Side-chain requirements of a nanobody against Pseudomonas signal peptidase I

The target is signal peptidase I from Pseudomonas, the enzyme that removes signal peptides from exported proteins. The site combines a largely hydrophobic strand surface with neighbouring loops and a short helical segment.

Target sequence: MSDTRSVPPTVGDIVVFRHAGTLFIFRVAGVGNDILAIVNGDLIRNAENLGTFHARAGAKKAYSLDMTPVRVEPGHVYLLGDNRDNNNDSRFMGQVNLENVVGKVTGIRFSKEWSRIGTIFP

Starting nanobody sequence: EVQLVESGGGLVQAGGSLRLSCAASGSTSSIYLMRWYRQAPGKQRELVASINSDGLTVYVDSVKGRFTISRDNAENTLYLQMNSLKPEDTAVYYCWDKRDRDSPDSYWGQGTQVTVSS

Structure prediction before any mutation:
């Protein structure tokens, strides 16, 4: 894991962060001053369509397919899980202050299926 | 009963302007998410613009700077001000809304035709 204080996270990074004494791991979908929306499963960032943006295929939940526009506050990141149907990420927990980001993930062992080692985390 | 009714479409010359309206009925509170979509002949329906209950907006690149989405939360009415219209903007324009983040329910209007002559 890299220290994000010397190299701040960018869109697409997977980060570890602390919330209420617990560590969580999600992908950065937006950084300070970004405007984000999800339209039919596609992430729109600052008017640019980023496609599914690492989303796992087959997402069906309403909150996975459509997200109302949100502005990311300065000094914050907006985090999305790649499994859009089952994640309680920034869509439910809110934006994450950079002070609570512990580091970036640069290599991942899959926790659920051995065939996924080194590709994605949750 | 929930209904969305668009109005304001018509024929306009290139470079002209139109203002579309969409009246949303059947809601007693501010609507969670509202959008304009459009569908040109032979094309898939595409997003034009999106607006949240606080007035924060997202546009697609092809209309940014020319179109302005807005809403009146007291009347639950959605607007699209379309300026500097081009023949490529010719389409049926649809109002869409979603009343709750977690519900699968969403609602479409019947559409209003916009035709931009060259």
């Amino acid at each position: 894991m890299s220290d994000t204080r010397s190299v701040p996270p960018t869109v697409g990074d997977i980060v570890v962060f602390r919330h209420a004494g617990t560590l969580f791991i999600f992908r950065v979908a937006g950084v300070g001053n970004d405007i984000l929306a999800i339209v039919n499963g596609d992430l729109i960032r600052n008017a640019e369509n980023l496609g599914t943006f690492h989303a796992r295929a087959g997402a069906k939940k309403a909150y996975s397919l459509d997200m109302t526009p949100v502005r990311v506050e300065p000094g914050h990141v907006y985090l999305l899980g790649d499994n859009r149907d089952n994640n309680n990420d920034s869509r439910f927990m809110g934006q994450v202050n950079l002070e609570n980001v512990v580091g970036k993930v640069t290599g991942i062992r899959f926790s659920k299926e051995w065939s996924r080692i080194g590709t994605i985390f949750p | 009963e929930v209904q969305l009714v668009e109005s304001g479409g018509g024929l306009v010359q290139a470079g002209g302007s139109l203002r579309l309206s969409c009246a949303a009925s059947g809601s007693t509170s501010s609507i969670y998410l509202m959008r304009w979509y459009r569908q040109a002949p032979g094309k898939q329906r595409e997003l034009v613009a999106s607006i949240n209950s606080d007035g924060l907006t997202v546009y697609v690149d092809s209309v940014k700077g020319r179109f302005t989405i807005s809403r009146d939360n007291a009347e639950n009415t959605l607007y699209l001000q379309m300026n500097s219209l081009k023949p490529e903007d010719t389409a049926v324009y649809y109002c869409w809304d979603k009343r709750d983040r977690d519900s699968p329910d969403s609602y479409w209007g019947q559409g209003t035709q916009v035709t931009v002559s060259s």

Numbering runs sequentially along each chain and follows no antibody scheme. All structures are computed models, and all effects on binding are predicted from them rather than measured.

Initially, the binder's Y32, L33 and N52 meet the target loop at T68, while its R35, W96 and K98 surround target D66. Binder L47, L56 and V58 cover the strands, and binder R101 reaches target R91 and F92. Each trial mutates the incumbent, the best design so far, and only improvements are carried forward.

1. For S50W with T57W, the prediction is that binding falls sharply. These CDR2 residues originally just graze target P69 and I35, respectively, and the variant cannot be placed reliably. Two tryptophans may crowd the interface, although neither can be blamed individually.

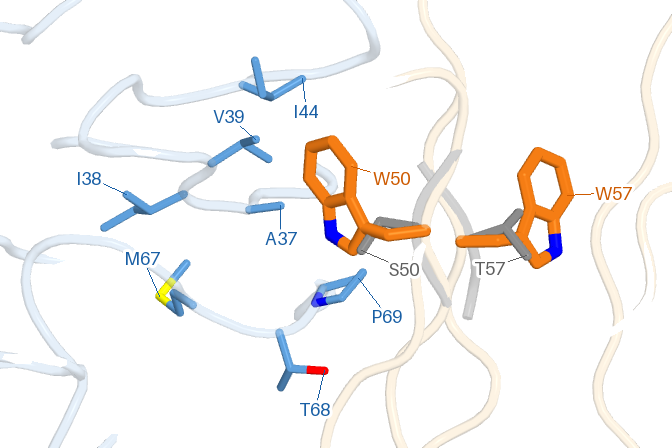
S50W and T57W are laid onto the earlier pose near target V39, I44 and P69, with old side chains gray, new ones orange and target residues blue. Dashes in these pictures mark polar contacts in a single prediction; the description keeps to bonds found in a majority of the models.

2. The Y59K variant, compared with the incumbent, is predicted to bind about equally well. Tyrosine and lysine both only brush target A47, suggesting a peripheral CDR2 position. A new contact between binder V58 and target A37 brings no evident advantage.

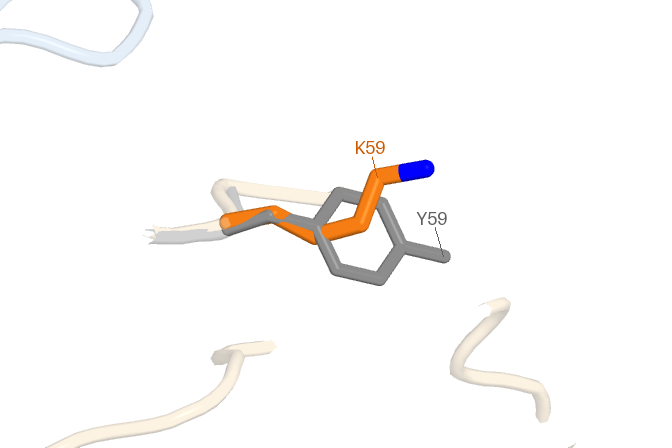
Y59K is shown, with no target residue close enough to draw.

3. For modelled binding, Y32I is very harmful. The CDR1 tyrosine rests against target T68 and hydrogen-bonds to it through the backbone, whereas the variant has no dependable pose. Isoleucine, branching close to the main chain, may disturb that geometry or fail to replace the ring's packing.

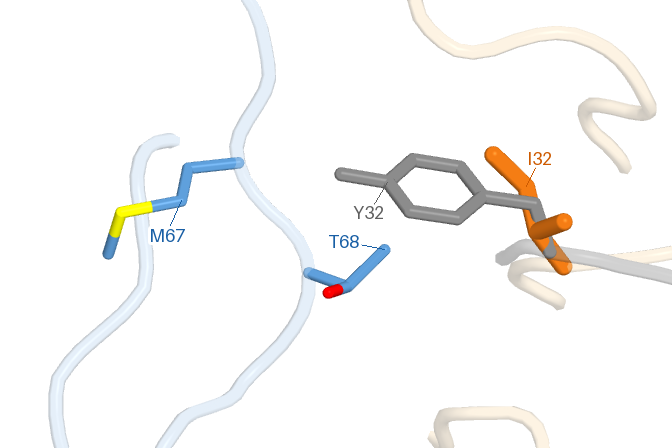
Y32I appears beside target M67 and T68.

4. With L56S, expected binding drops steeply. The CDR2 leucine lies against target I35, P69, V70 and R71, and no convincing complex emerges without it. Small, polar serine probably cannot cover this mostly nonpolar patch.

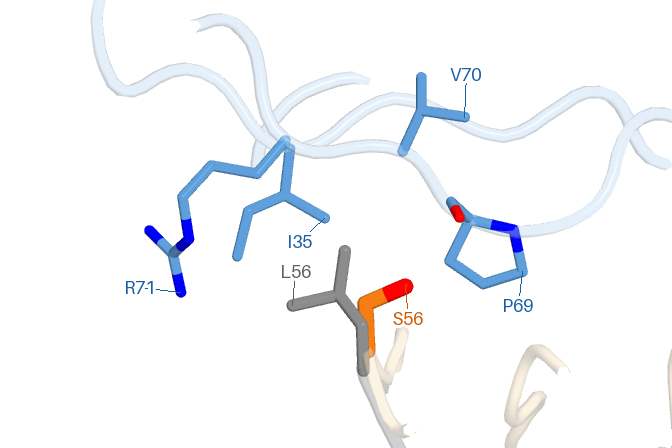
L56S is overlaid on the earlier pose among target I35, P69, V70 and R71.

5. The variant carrying Y59H and P104K is predicted to bind better and becomes the incumbent. Histidine, like tyrosine, hardly reaches target A47. In CDR3, where proline only skimmed target A62, lysine packs against it and hydrogen-bonds to the backbone of target K60. This plausibly outweighs the lost links from binder W96 to target D66 and from binder R101 to the target R91 backbone, although neither mutation is tested alone.

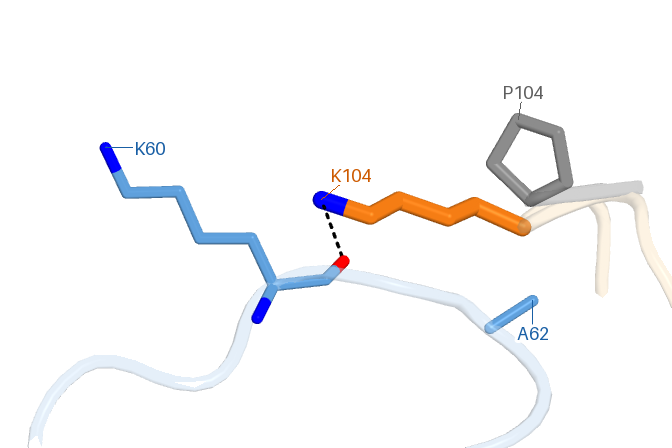
P104K is shown with target K60 and A62.

6. For computed binding, N52Q with D102Y is severely detrimental, and no trustworthy pose results. Binder N52 had contacted target T68 and P69, hydrogen-bonding to the latter's backbone, while binder D102 lay at the fringe of target A62, Y63 and F92. A longer amide may misplace that bond, or the tyrosine may crowd CDR3.

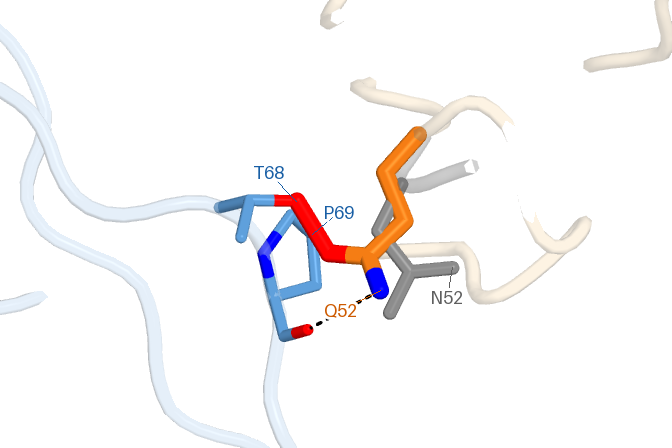
N52Q appears beside target T68 and P69.

7. For L33I, the prediction is that binding rises, and the mutation joins Y59H and P104K in the incumbent. Leucine at this CDR1 position contacts only target T68, whereas isoleucine spans D66, M67 and T68. Binder W96 also regains target D66. Since the two side chains are isomers, the gain probably reflects a shape better matched to the loop.

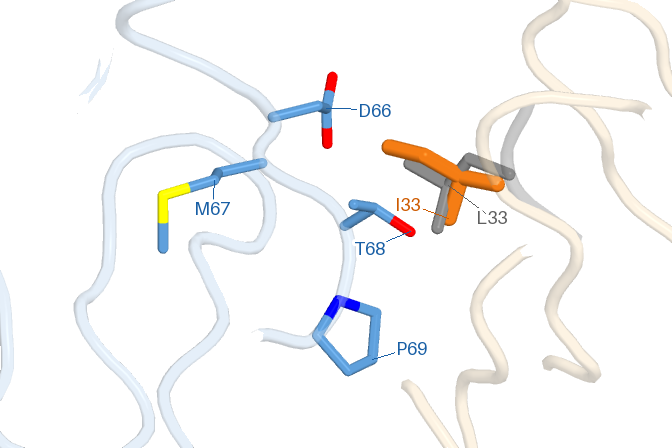
L33I is shown along target D66, M67, T68 and P69.

8. The variant combining S50G and R101P is predicted to bind far worse. Glycine largely gives up serine's packing against target P69. Proline loses arginine's hydrogen bond to the target R91 backbone and its contact with F92. Packing against target D66 and I44 also thins, despite a gain at A37. This trial alone cannot apportion the damage.

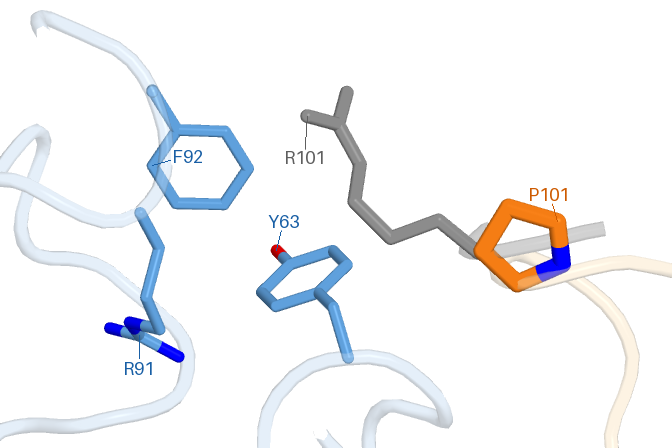
R101P is shown near target Y63, R91 and F92.

9. For modelled binding, L56M is harmful. Methionine retains target I35, P69 and R71 but loses V70. That contact need not be the cause, as a flexible, unbranched chain may simply fit the patch less snugly.

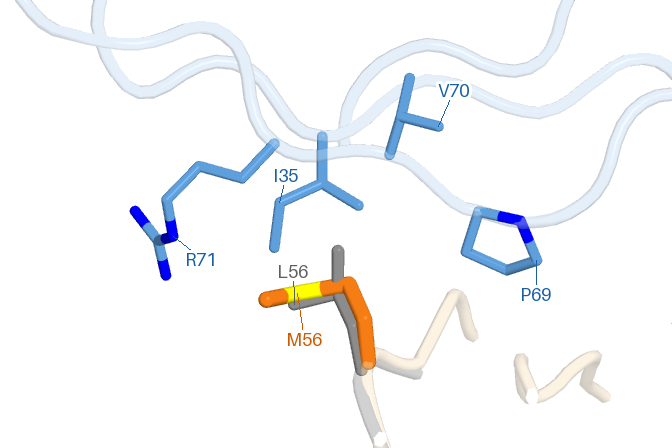
L56M appears among target I35, P69, V70 and R71.

10. With K98R, expected binding is essentially flat. Arginine preserves this CDR3 residue's packing against target D66 and adds a salt bridge. Binder R35 already pairs with that carboxylate, which may leave little to gain from a second partner.

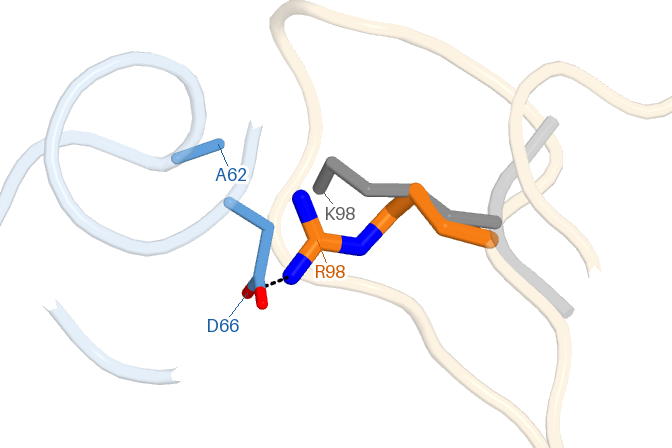
K98R is shown with target A62 and D66.

11. The variant bearing S50T and K104G is computed to bind much like the incumbent. Threonine keeps the contact with target P69, while glycine forfeits the bond to target K60 and most contact with A62. Binder V58 also leaves target I44. Unless threonine compensates, the lysine's contacts matter less than trial 5 suggests.

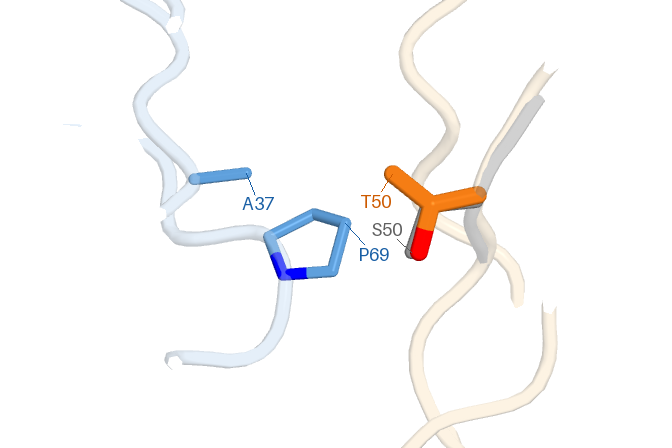
S50T appears beside target A37 and P69.

12. For predicted binding, the reversion H59Y together with R101L is very damaging. Binder position 59 still only grazes target A47. Leucine keeps arginine's contact with target F92 but cannot donate its hydrogen bond to the R91 backbone, and binder R35 loses its packing against target D66. These modest changes do not clearly explain so large a decline.

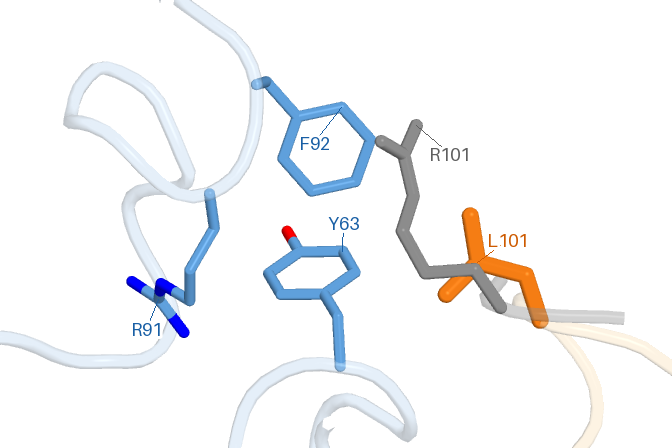
R101L is shown near target Y63, R91 and F92.

13. For L56I, the prediction is that binding stays about level. Isoleucine holds target I35 and P69 while releasing V70 and R71. Set beside the serine and methionine results, this suggests that a branched hydrocarbon over I35 and P69 matters more than the breadth of contact.

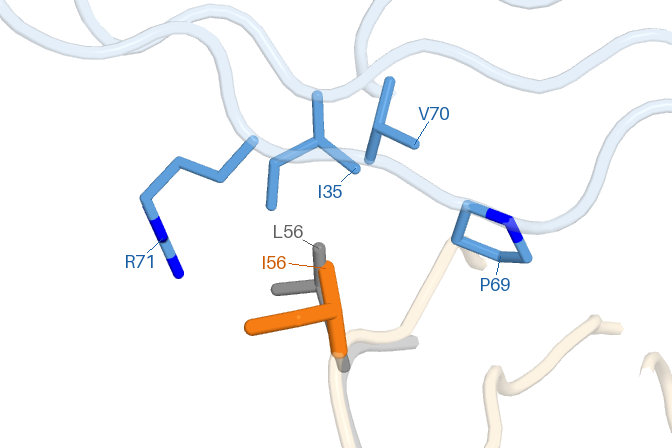
L56I appears among target I35, P69, V70 and R71.

14. The variant with I33V and L56Q is predicted to bind far worse, and its placement is uncertain. Valine shortens the side chain that covered target D66 to T68, and glutamine brings a polar amide to the position facing target I35 and P69. Either could undermine hydrophobic packing.

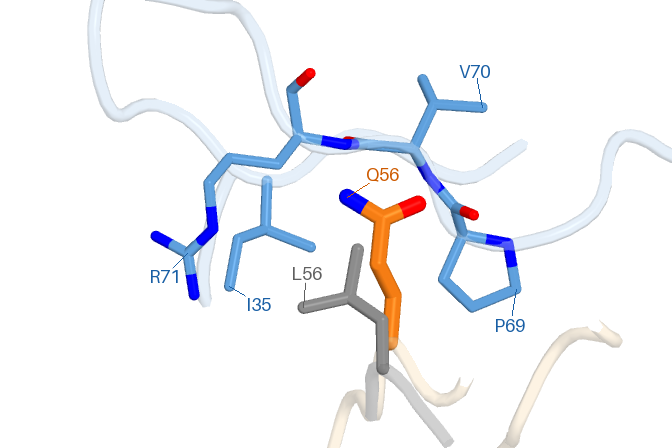
L56Q is overlaid on the earlier pose by target I35, P69, V70 and R71.

15. For computed binding, N52D is detrimental. Aspartate remains against target T68 but loses both the packing and the backbone hydrogen bond at P69. A likely reason is that asparagine can donate a hydrogen bond to the proline carbonyl, whereas a charged carboxylate cannot.

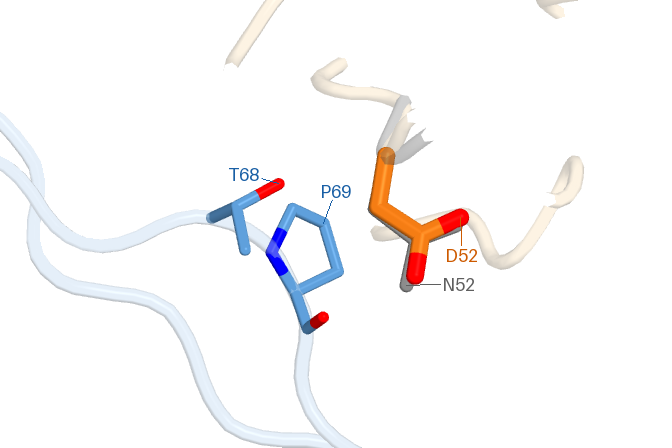
N52D is shown with target T68 and P69.

16. With R101P alone, expected binding is roughly unchanged. Proline abandons target R91 and F92, scarcely reaching A62 and Y63, and binder R35 packs less against target D66. The contacts of binder R101 thus appear dispensable, which implicates S50G, alone or in combination, in trial 8.

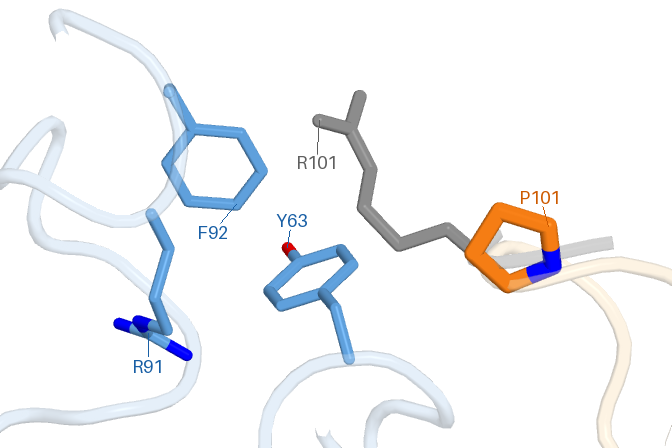
R101P appears near target Y63, R91 and F92.

17. The variant pairing R35S with I51V is judged about equivalent in predicted binding. Serine loses arginine's salt bridge to target D66, its hydrogen bond to the I38 backbone and its packing against V39 and D66. Binder position 51 remains marginal to target T68 and P69. The contacts do not explain why such losses are tolerated.

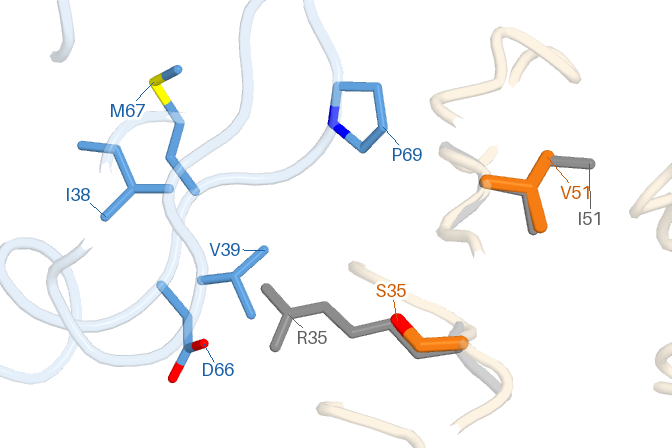
R35S and I51V are shown with target I38, V39, D66, M67 and P69.

18. For modelled binding, I33G with R101L is severely harmful. Glycine retains only a trace of contact with target T68, and leucine merely skims target R91, F92 and G94. The pose shifts: binder Y32 loses its bond to target T68, binder R35 moves from target I38 and V39 to T68, and binder Y37 engages target D66. Removing the isoleucine plausibly unseats CDR1, though R101L may contribute.

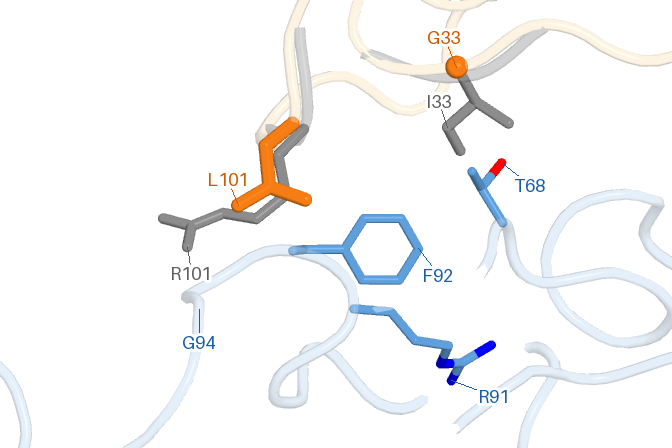
I33G and R101L are shown by target T68, R91, F92 and G94, with the old binder laid onto the new pose.

The best design overall is that of trial 7, carrying L33I, Y59H and P104K. It is predicted to bind far better than the starting nanobody, and its interface is modelled with confidence.

Final sequence: EVQLVESGGGLVQAGGSLRLSCAASGSTSSIYIMRWYRQAPGKQRELVASINSDGLTVHVDSVKGRFTISRDNAENTLYLQMNSLKPEDTAVYYCWDKRDRDSKDSYWGQGTQVTVSS

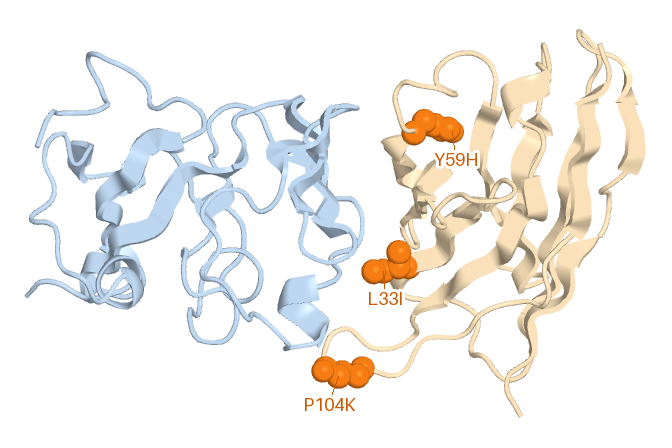
The final complex shows the target in pale blue and the binder in pale orange, with side chains that differ from the start as orange spheres.

The predictions favor a binder that fits closely around the target loop from D66 to P69 and the adjoining I35. On the binder, this means keeping tyrosine at 32, with isoleucine at 33, the hydrogen-bond donor asparagine at 52, and a branched hydrophobic residue, leucine or isoleucine, at 56. Serine or threonine appears to suit position 50. Binder H59 and K104 help when introduced together, but the contacts of the basic residues at 35, 101 and 104 can each be lost in some variant at little predicted cost, and an extra salt bridge from 98 adds no clear benefit.

The predictions disfavor isoleucine at 32, a carboxylate at 52, and polar or unbranched residues at 56. With less certainty, since the evidence comes from paired mutations, they also caution against tryptophans at 50 and 57, glycine at 50, side chains smaller than isoleucine at 33, glutamine at 52 with tyrosine at 102, and leucine at 101.